# A nanobody interface with a response regulatory domain-containing protein

The target is a response regulatory domain-containing protein: MSSSIEHKTKRLLVVDDEYFNFEMLKAALASKFDVSYADSGQSCLASAIASPPDIILLDVCMPGLDGYDTCRMLKHTPETKNIPVVMVSGLESPSEKQAGFDAGCNAYVVKPFSVGALLEEINTVF

The starting nanobody, numbered sequentially along its chain: EVQLVESGGGVVQPGGSLRLSCAASGFTFSNYNMYWYRQAAGIERELIASIFDDGEAVYVDSVKGRFTISRDNSENTMYLQMNSLRAEDTGLYYCAALSADRGPPYSEVPLYWGQGTLVTVSS

The two are predicted to dock like this:
Amino acid sequence: MSSSIEHKTKRLLVVDDEYFNFEMLKAALASKFDVSYADSGQSCLASAIASPPDIILLDVCMPGLDGYDTCRMLKHTPETKNIPVVMVSGLESPSEKQAGFDAGCNAYVVKPFSVGALLEEINTVF
Amino acid sequence: EVQLVESGGGVVQPGGSLRLSCAASGFTFSNYNMYWYRQAAGIERELIASIFDDGEAVYVDSVKGRFTISRDNSENTMYLQMNSLRAEDTGLYYCAALSADRGPPYSEVPLYWGQGTLVTVSS
């Protein structure tokens, strides 16, 4: 009876071509988010359309569609264009960060990062 | 009737260049996103370049910096400029289209397709 009010755990999609990076992020974030995984830009688009997350953590350096181009695709797709995108990258120059914002990301987190710093950036896009 | 007709394929040496064209008819071209796909022998078609109705372009890593997609809405034509061609670029190149407001291409949402134009890169 008392459980009729549903707790809404936000859904977070990690997009990274290296499975180990996803496992590290899931371990850090699973207490606050329902974490799912896509291993490429293409699978990110398919997953986000089929089961829209509340937020996407998007690695920039991926083979095939890189993170900049994946973000452009997401922002040109009616089902996903409003989903906040936080880019995660070792690329830290002002021009590399600006390329992320030009592609439509909502925040940009430079590797390496603490869990606390990541959560702060995630909270900026909600 | 929607038609997409590719042209410009041919045989070229490694390091060479080709320009593909896709002439479109039967729809309001400026409202469509346009795509180039490539199919090598024994492999499924892969999306290699996209150009949206607003002119912004997206590329896969294997062609980025070498290929340039463009569109001319007054001529209802999309182009693919291919530079620094490699043997692995050999394949059938297909033009595809989807209305920008229909959503993304799903396996169940058919794209309009051209017939393909063959590009062979060999020494």

All structures and binding changes here are computed rather than measured, reflecting how a structure prediction model rates each variant's interface.

## CDR2 and the CDR3 loop

In the presence of F52→D + D54→T + P104→H, predicted binding appears greatly diminished. In the starting binder, F52 rests against target M73 and H76, D54 hydrogen-bonds to that histidine, and P104 lies against target I49 and T77. The model cannot place this candidate reliably, so its contacts are unknown. Trading an aromatic ring for a carboxylate beside methionine is plausibly costly, but the three mutations cannot be separated.

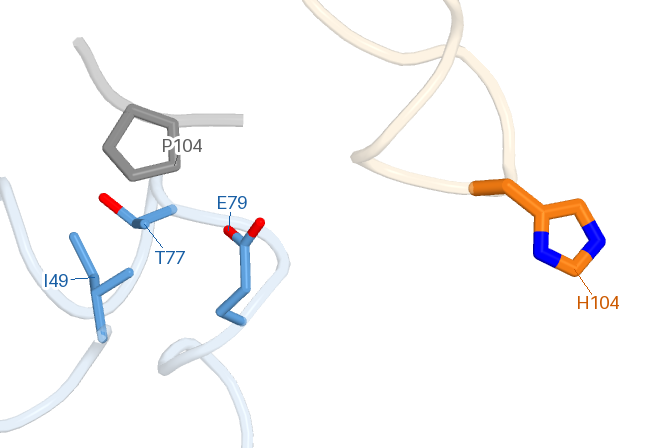
P104→H overlaid on the earlier pose, with the old side chain gray, the new one orange, and target I49, T77 and E79 blue. These views use one predicted model apiece and draw its polar contacts as dashes; the text follows the consensus of the predictions, so the two can differ.

V58→Y appears detrimental to predicted binding. The binder's V58, in CDR2, sits against D69, R72 and M73 on a target helix. The tyrosine variant has no dependable pose, perhaps because its ring is too large for a space that suits valine. The starting design remains the parent sequence, the best so far on which each candidate is built.

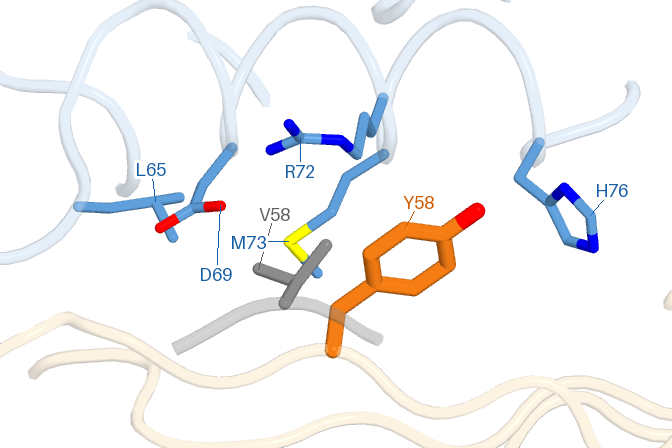
V58→Y beside target L65, D69, R72, M73 and H76.

Modelled binding after R102→P improves greatly. The CDR3 arginine has no stable partner, whereas proline packs against target P78. The pose also shifts: binder Y35 and L47 now meet target M73, and L47 gains a backbone hydrogen bond to target Q42. Proline restricts the backbone and may favor a loop shape that seats the whole binder better. This candidate becomes the parent sequence.

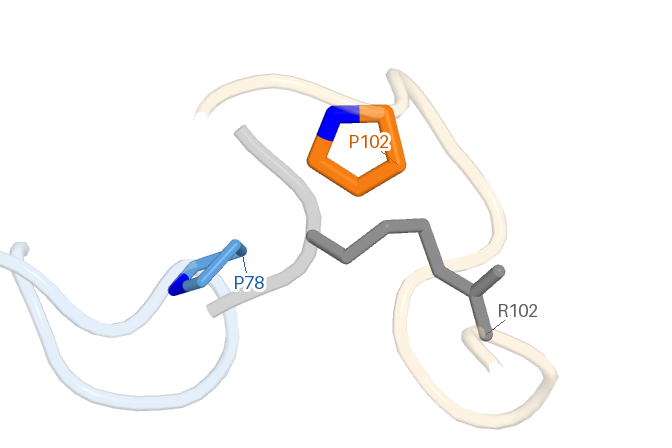
R102→P near target P78, with the old binder overlaid on the new pose.

## Along CDR3

Set against the parent sequence, the D53→H + L98→F + Y106→W candidate is predicted to bind far more weakly. Beforehand, binder D53 only grazes target H76, binder L98 grazes target T77 and E79, and binder Y106 leans on target P78. All three replacements are larger, so crowding is possible, but no trustworthy pose emerges to show it.

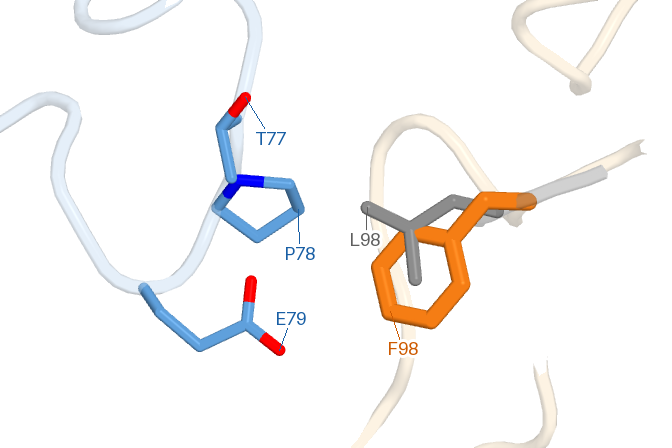
L98→F beside target T77, P78 and E79.

With V109→F, the modelled association seems to improve. Valine merely brushes target E79, while phenylalanine reaches target L45, I49 and M73. These helical residues form a nonpolar patch, and covering it with a broad ring probably explains the gain. F109 joins the parent sequence.

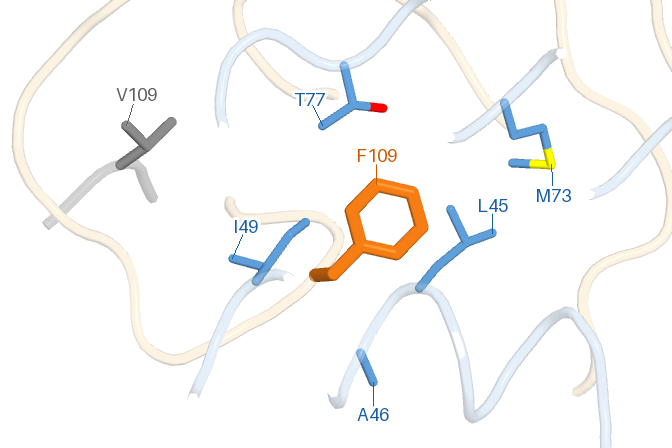
V109→F among target L45, I49 and M73, with the old binder overlaid on the new pose.

Per the model, binding after F109→I moves sharply downward. Isoleucine gives up target L45, I49 and M73 and lies against target P78 instead. Hydrophobicity alone seems insufficient here: a shorter, branched side chain may lack the reach and flat face of the ring.

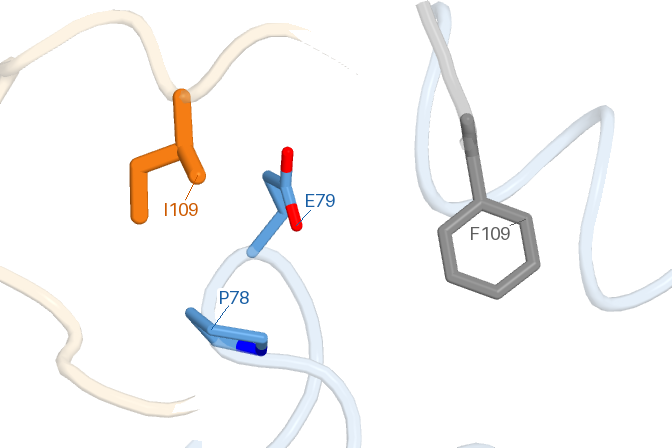
F109→I near target P78 and E79, with the old binder overlaid on the new pose.

In the presence of P104→Y + S107→G + F109→D, computed binding appears much diminished. Binder positions 104 and 107 lose their faint contacts with target E79 and A50, respectively. Aspartate at 109 leaves the nonpolar patch and only skims target E79, a like charge. Losing the ring is a likely cause, although removing a proline and adding a glycine could also loosen the loop.

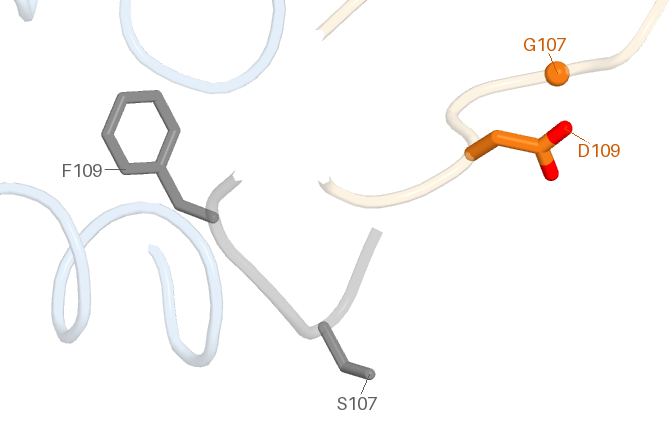
F109→D + S107→G, with the old binder overlaid on the new pose and no target residue near enough to draw.

V58→I + Y106→P + F109→V appears detrimental to modelled binding. Isoleucine at 58 keeps the same target partners, D69, R72 and M73. Proline at 106 loses the tyrosine's packing against target E79, and valine at 109 exchanges the nonpolar patch for a glancing contact with that glutamate. The decline fits the undoing of V109→F, though the other two mutations may contribute.

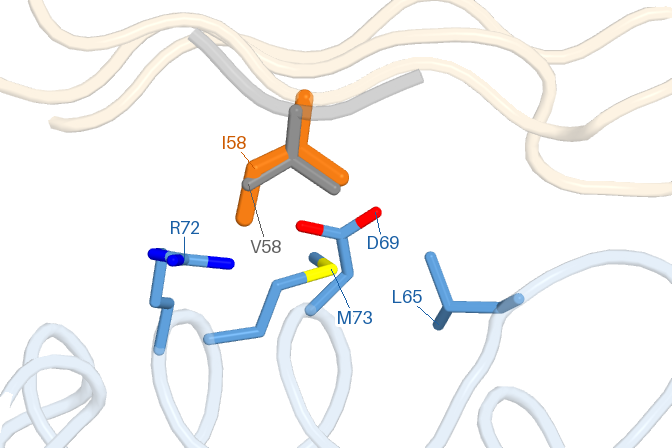
V58→I beside target L65, D69, R72 and M73.

## Around target residues R72 to K81

Predicted binding after E56→H deteriorates. The CDR2 glutamate forms a salt bridge with target R72 and a hydrogen bond with target H76. Histidine makes neither and retains only slight contact with H76, suggesting that the carboxylate's charge and reach are useful here.

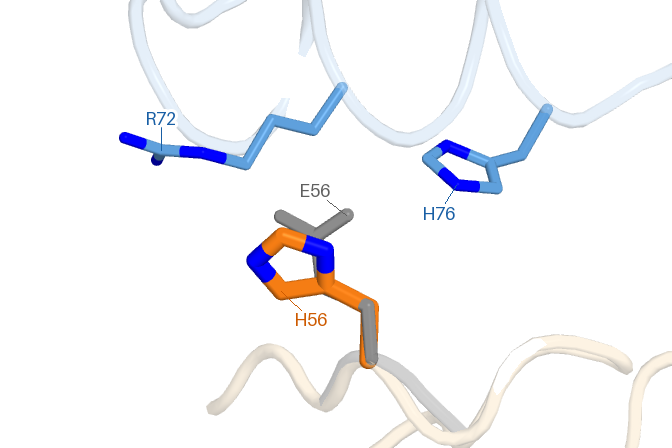
E56→H beside target R72 and H76.

Compared with the parent sequence, the L98→I candidate is expected to bind far more weakly. This CDR3 leucine has only marginal contact with target I49, T77 and E79, and isoleucine has no persistent contact. Binder F109 also loses its packing against target L45. The leucine may therefore help position the ring, showing how a residue can matter while contributing little direct contact.

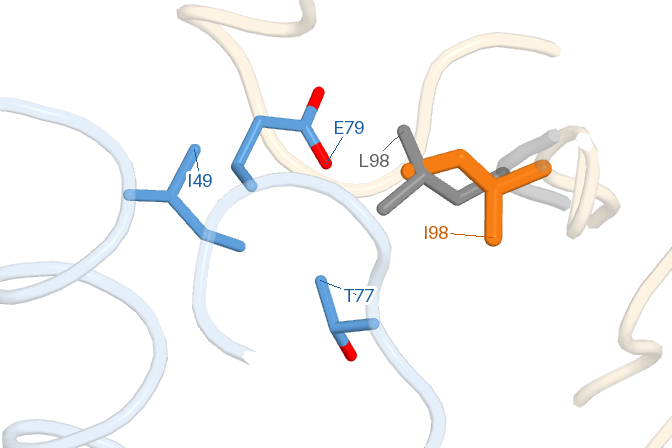
L98→I near target I49, T77 and E79.

With Y35→A + S50→T + Y106→P, the predicted association seems to improve. Alanine in CDR1 gives up the tyrosine's contact with target M73, but threonine in CDR2, a methyl group larger than serine, turns a light touch on that methionine into packing. Proline at 106 this time stays against target E79.

Elsewhere, binder L47 gains packing against target Q42. Binder D101 takes over from P102 against target P78 and forms a salt bridge with target K81. The benefit may come from this overall rearrangement and cannot be assigned to one mutation. All three enter the parent sequence.

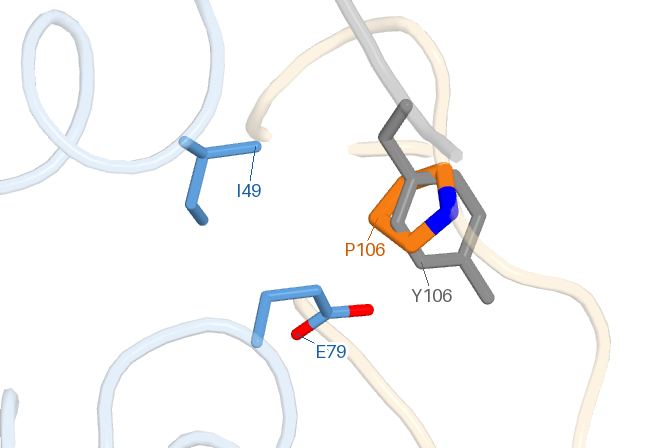
Y106→P near target I49 and E79.

Per the model, binding after D101→S moves neither up nor down to any clear degree. Serine loses the salt bridge to target K81 and most of the contact with target P78, so the contacts alone do not explain the result. Exposed salt bridges often add little because water competes for both charges, which may apply here. The parent sequence keeps D101.

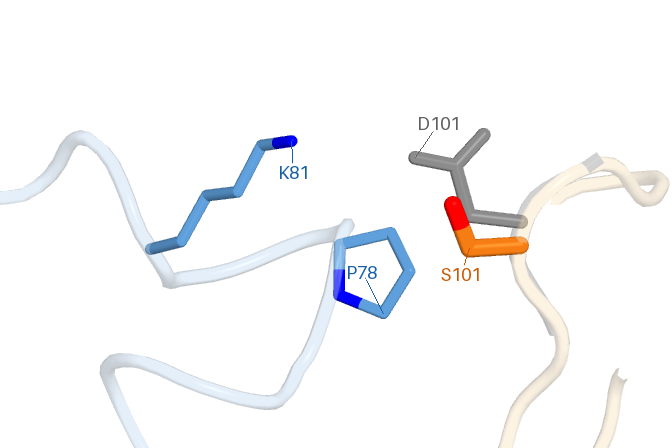
D101→S beside target P78 and K81.

## The three CDRs and the target helices

In the presence of F52→D + D101→I + F109→Y, predicted binding appears severely diminished. In the parent sequence, F52 covers target M73 and H76, D101 engages target P78 and K81, and F109 covers target L45 and I49. The candidate's placement is too uncertain to read. Since serine is tolerated at 101, suspicion falls more on the polar groups introduced at 52 and 109, though isoleucine need not behave like serine.

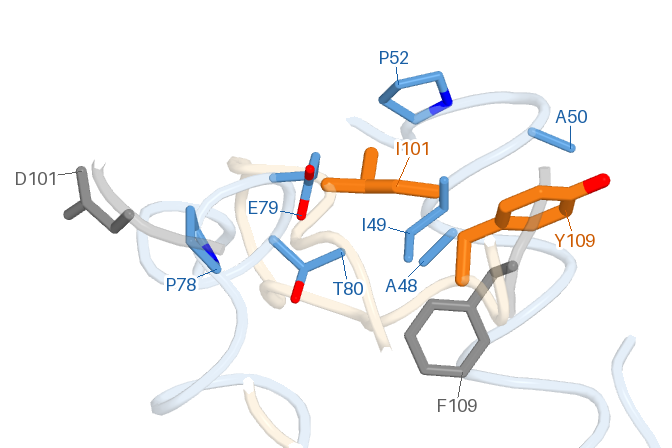
F109→Y + D101→I overlaid on the earlier pose, near target I49, P78 and E79.

N33→Y + V58→T + F109→W appears highly detrimental to computed binding. The binder's N33, in CDR1, hydrogen-bonds to the backbone of target H76, and tyrosine is unlikely to preserve that geometry. Threonine adds a hydroxyl where valine packs against target D69, R72 and M73, while tryptophan may be too bulky beside target L45 and I49. Without a reliable pose, each remains only a possible cause.

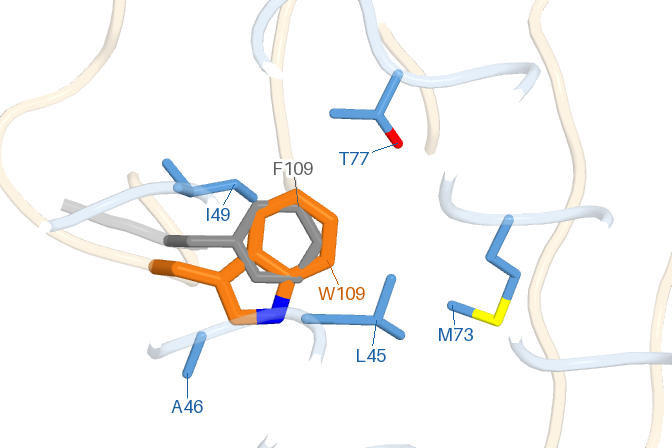
F109→W among target L45, A46, I49, M73 and T77.

Modelled binding after D54→H deteriorates sharply. The CDR2 aspartate hydrogen-bonds to target H76, and this single mutation leaves the model unable to settle on a complex. A compact, negatively charged acceptor probably suits the target histidine much better than a second imidazole ring does.

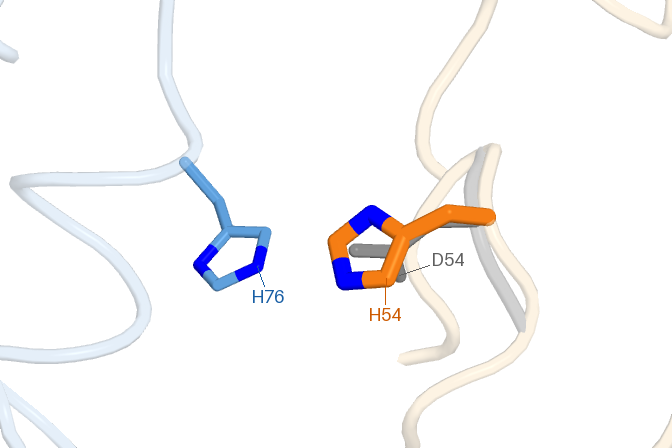
D54→H overlaid on the earlier pose, beside target H76.

Against the parent sequence, the F52→I candidate is predicted to bind far more weakly. Phenylalanine spans target M73 and H76, whereas isoleucine yields no convincing pose. Because the replacement is also nonpolar, the loss points to shape and aromatic character: flat rings pack well against both methionine and histidine.

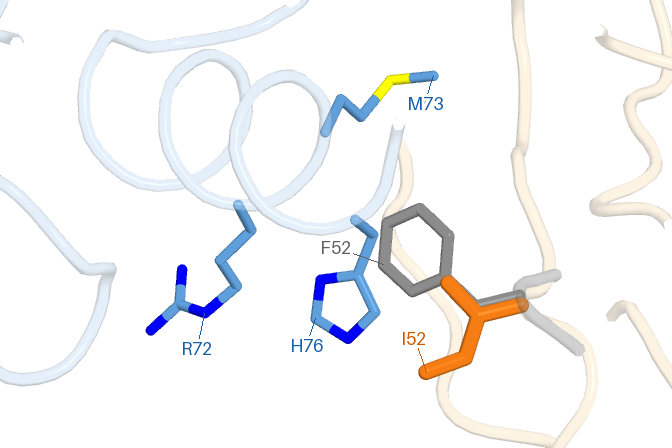
F52→I overlaid on the earlier pose, beside target R72, M73 and H76.

With N33→Y + T50→V + F52→Y, the computed association seems to deteriorate greatly. The mutations affect the binder's hydrogen bond from N33 to the target H76 backbone, its T50 packing against target M73, and its F52 packing against both. The new contacts cannot be read with confidence. Retaining a ring at 52 is not enough in this combination, but tyrosine there is not tested alone.

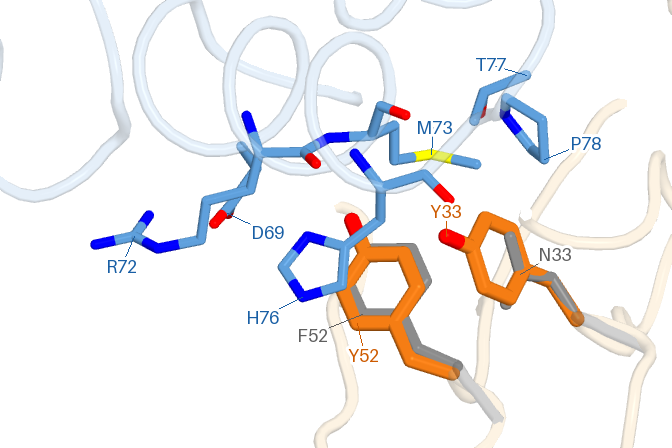
F52→Y + N33→Y overlaid on the earlier pose, near target R72, M73, H76 and T77.

## The whole interface

The best design carries Y35→A + S50→T + R102→P + Y106→P + V109→F. It is predicted to bind far better than the start, with a confidently modelled interface.

Its sequence is: EVQLVESGGGVVQPGGSLRLSCAASGFTFSNYNMAWYRQAAGIERELIATIFDDGEAVYVDSVKGRFTISRDNSENTMYLQMNSLRAEDTGLYYCAALSADPGPPPSEFPLYWGQGTLVTVSS

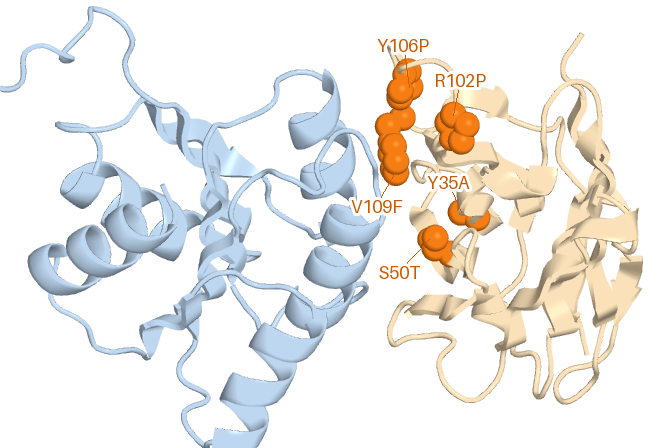
The final complex, with the target pale blue, the binder pale orange, and side chains that differ from the start as orange spheres.

The predictions favor a binder that surrounds target M73 and H76. On the binder, this means phenylalanine at 52, compact packing residues such as T50 and V58, and acidic hydrogen-bond partners at 54 and 56, with N33 reaching the target backbone. The framework also takes part, although no candidate tests it: binder R45 and L47 meet target Q42, binder V60 and D61 meet target G64, and binder K64 pairs with target D66 and D69.

In CDR3, the predictions favor phenylalanine at 109 over target L45 and I49, along with leucine at 98 and proline at 102, which probably shape the loop. The charge at binder position 101 appears dispensable. They disfavor histidine in place of binder D54 or E56, tyrosine at 58, and isoleucine at 52, 98 or 109, where one hydrophobic side chain does not stand in for another.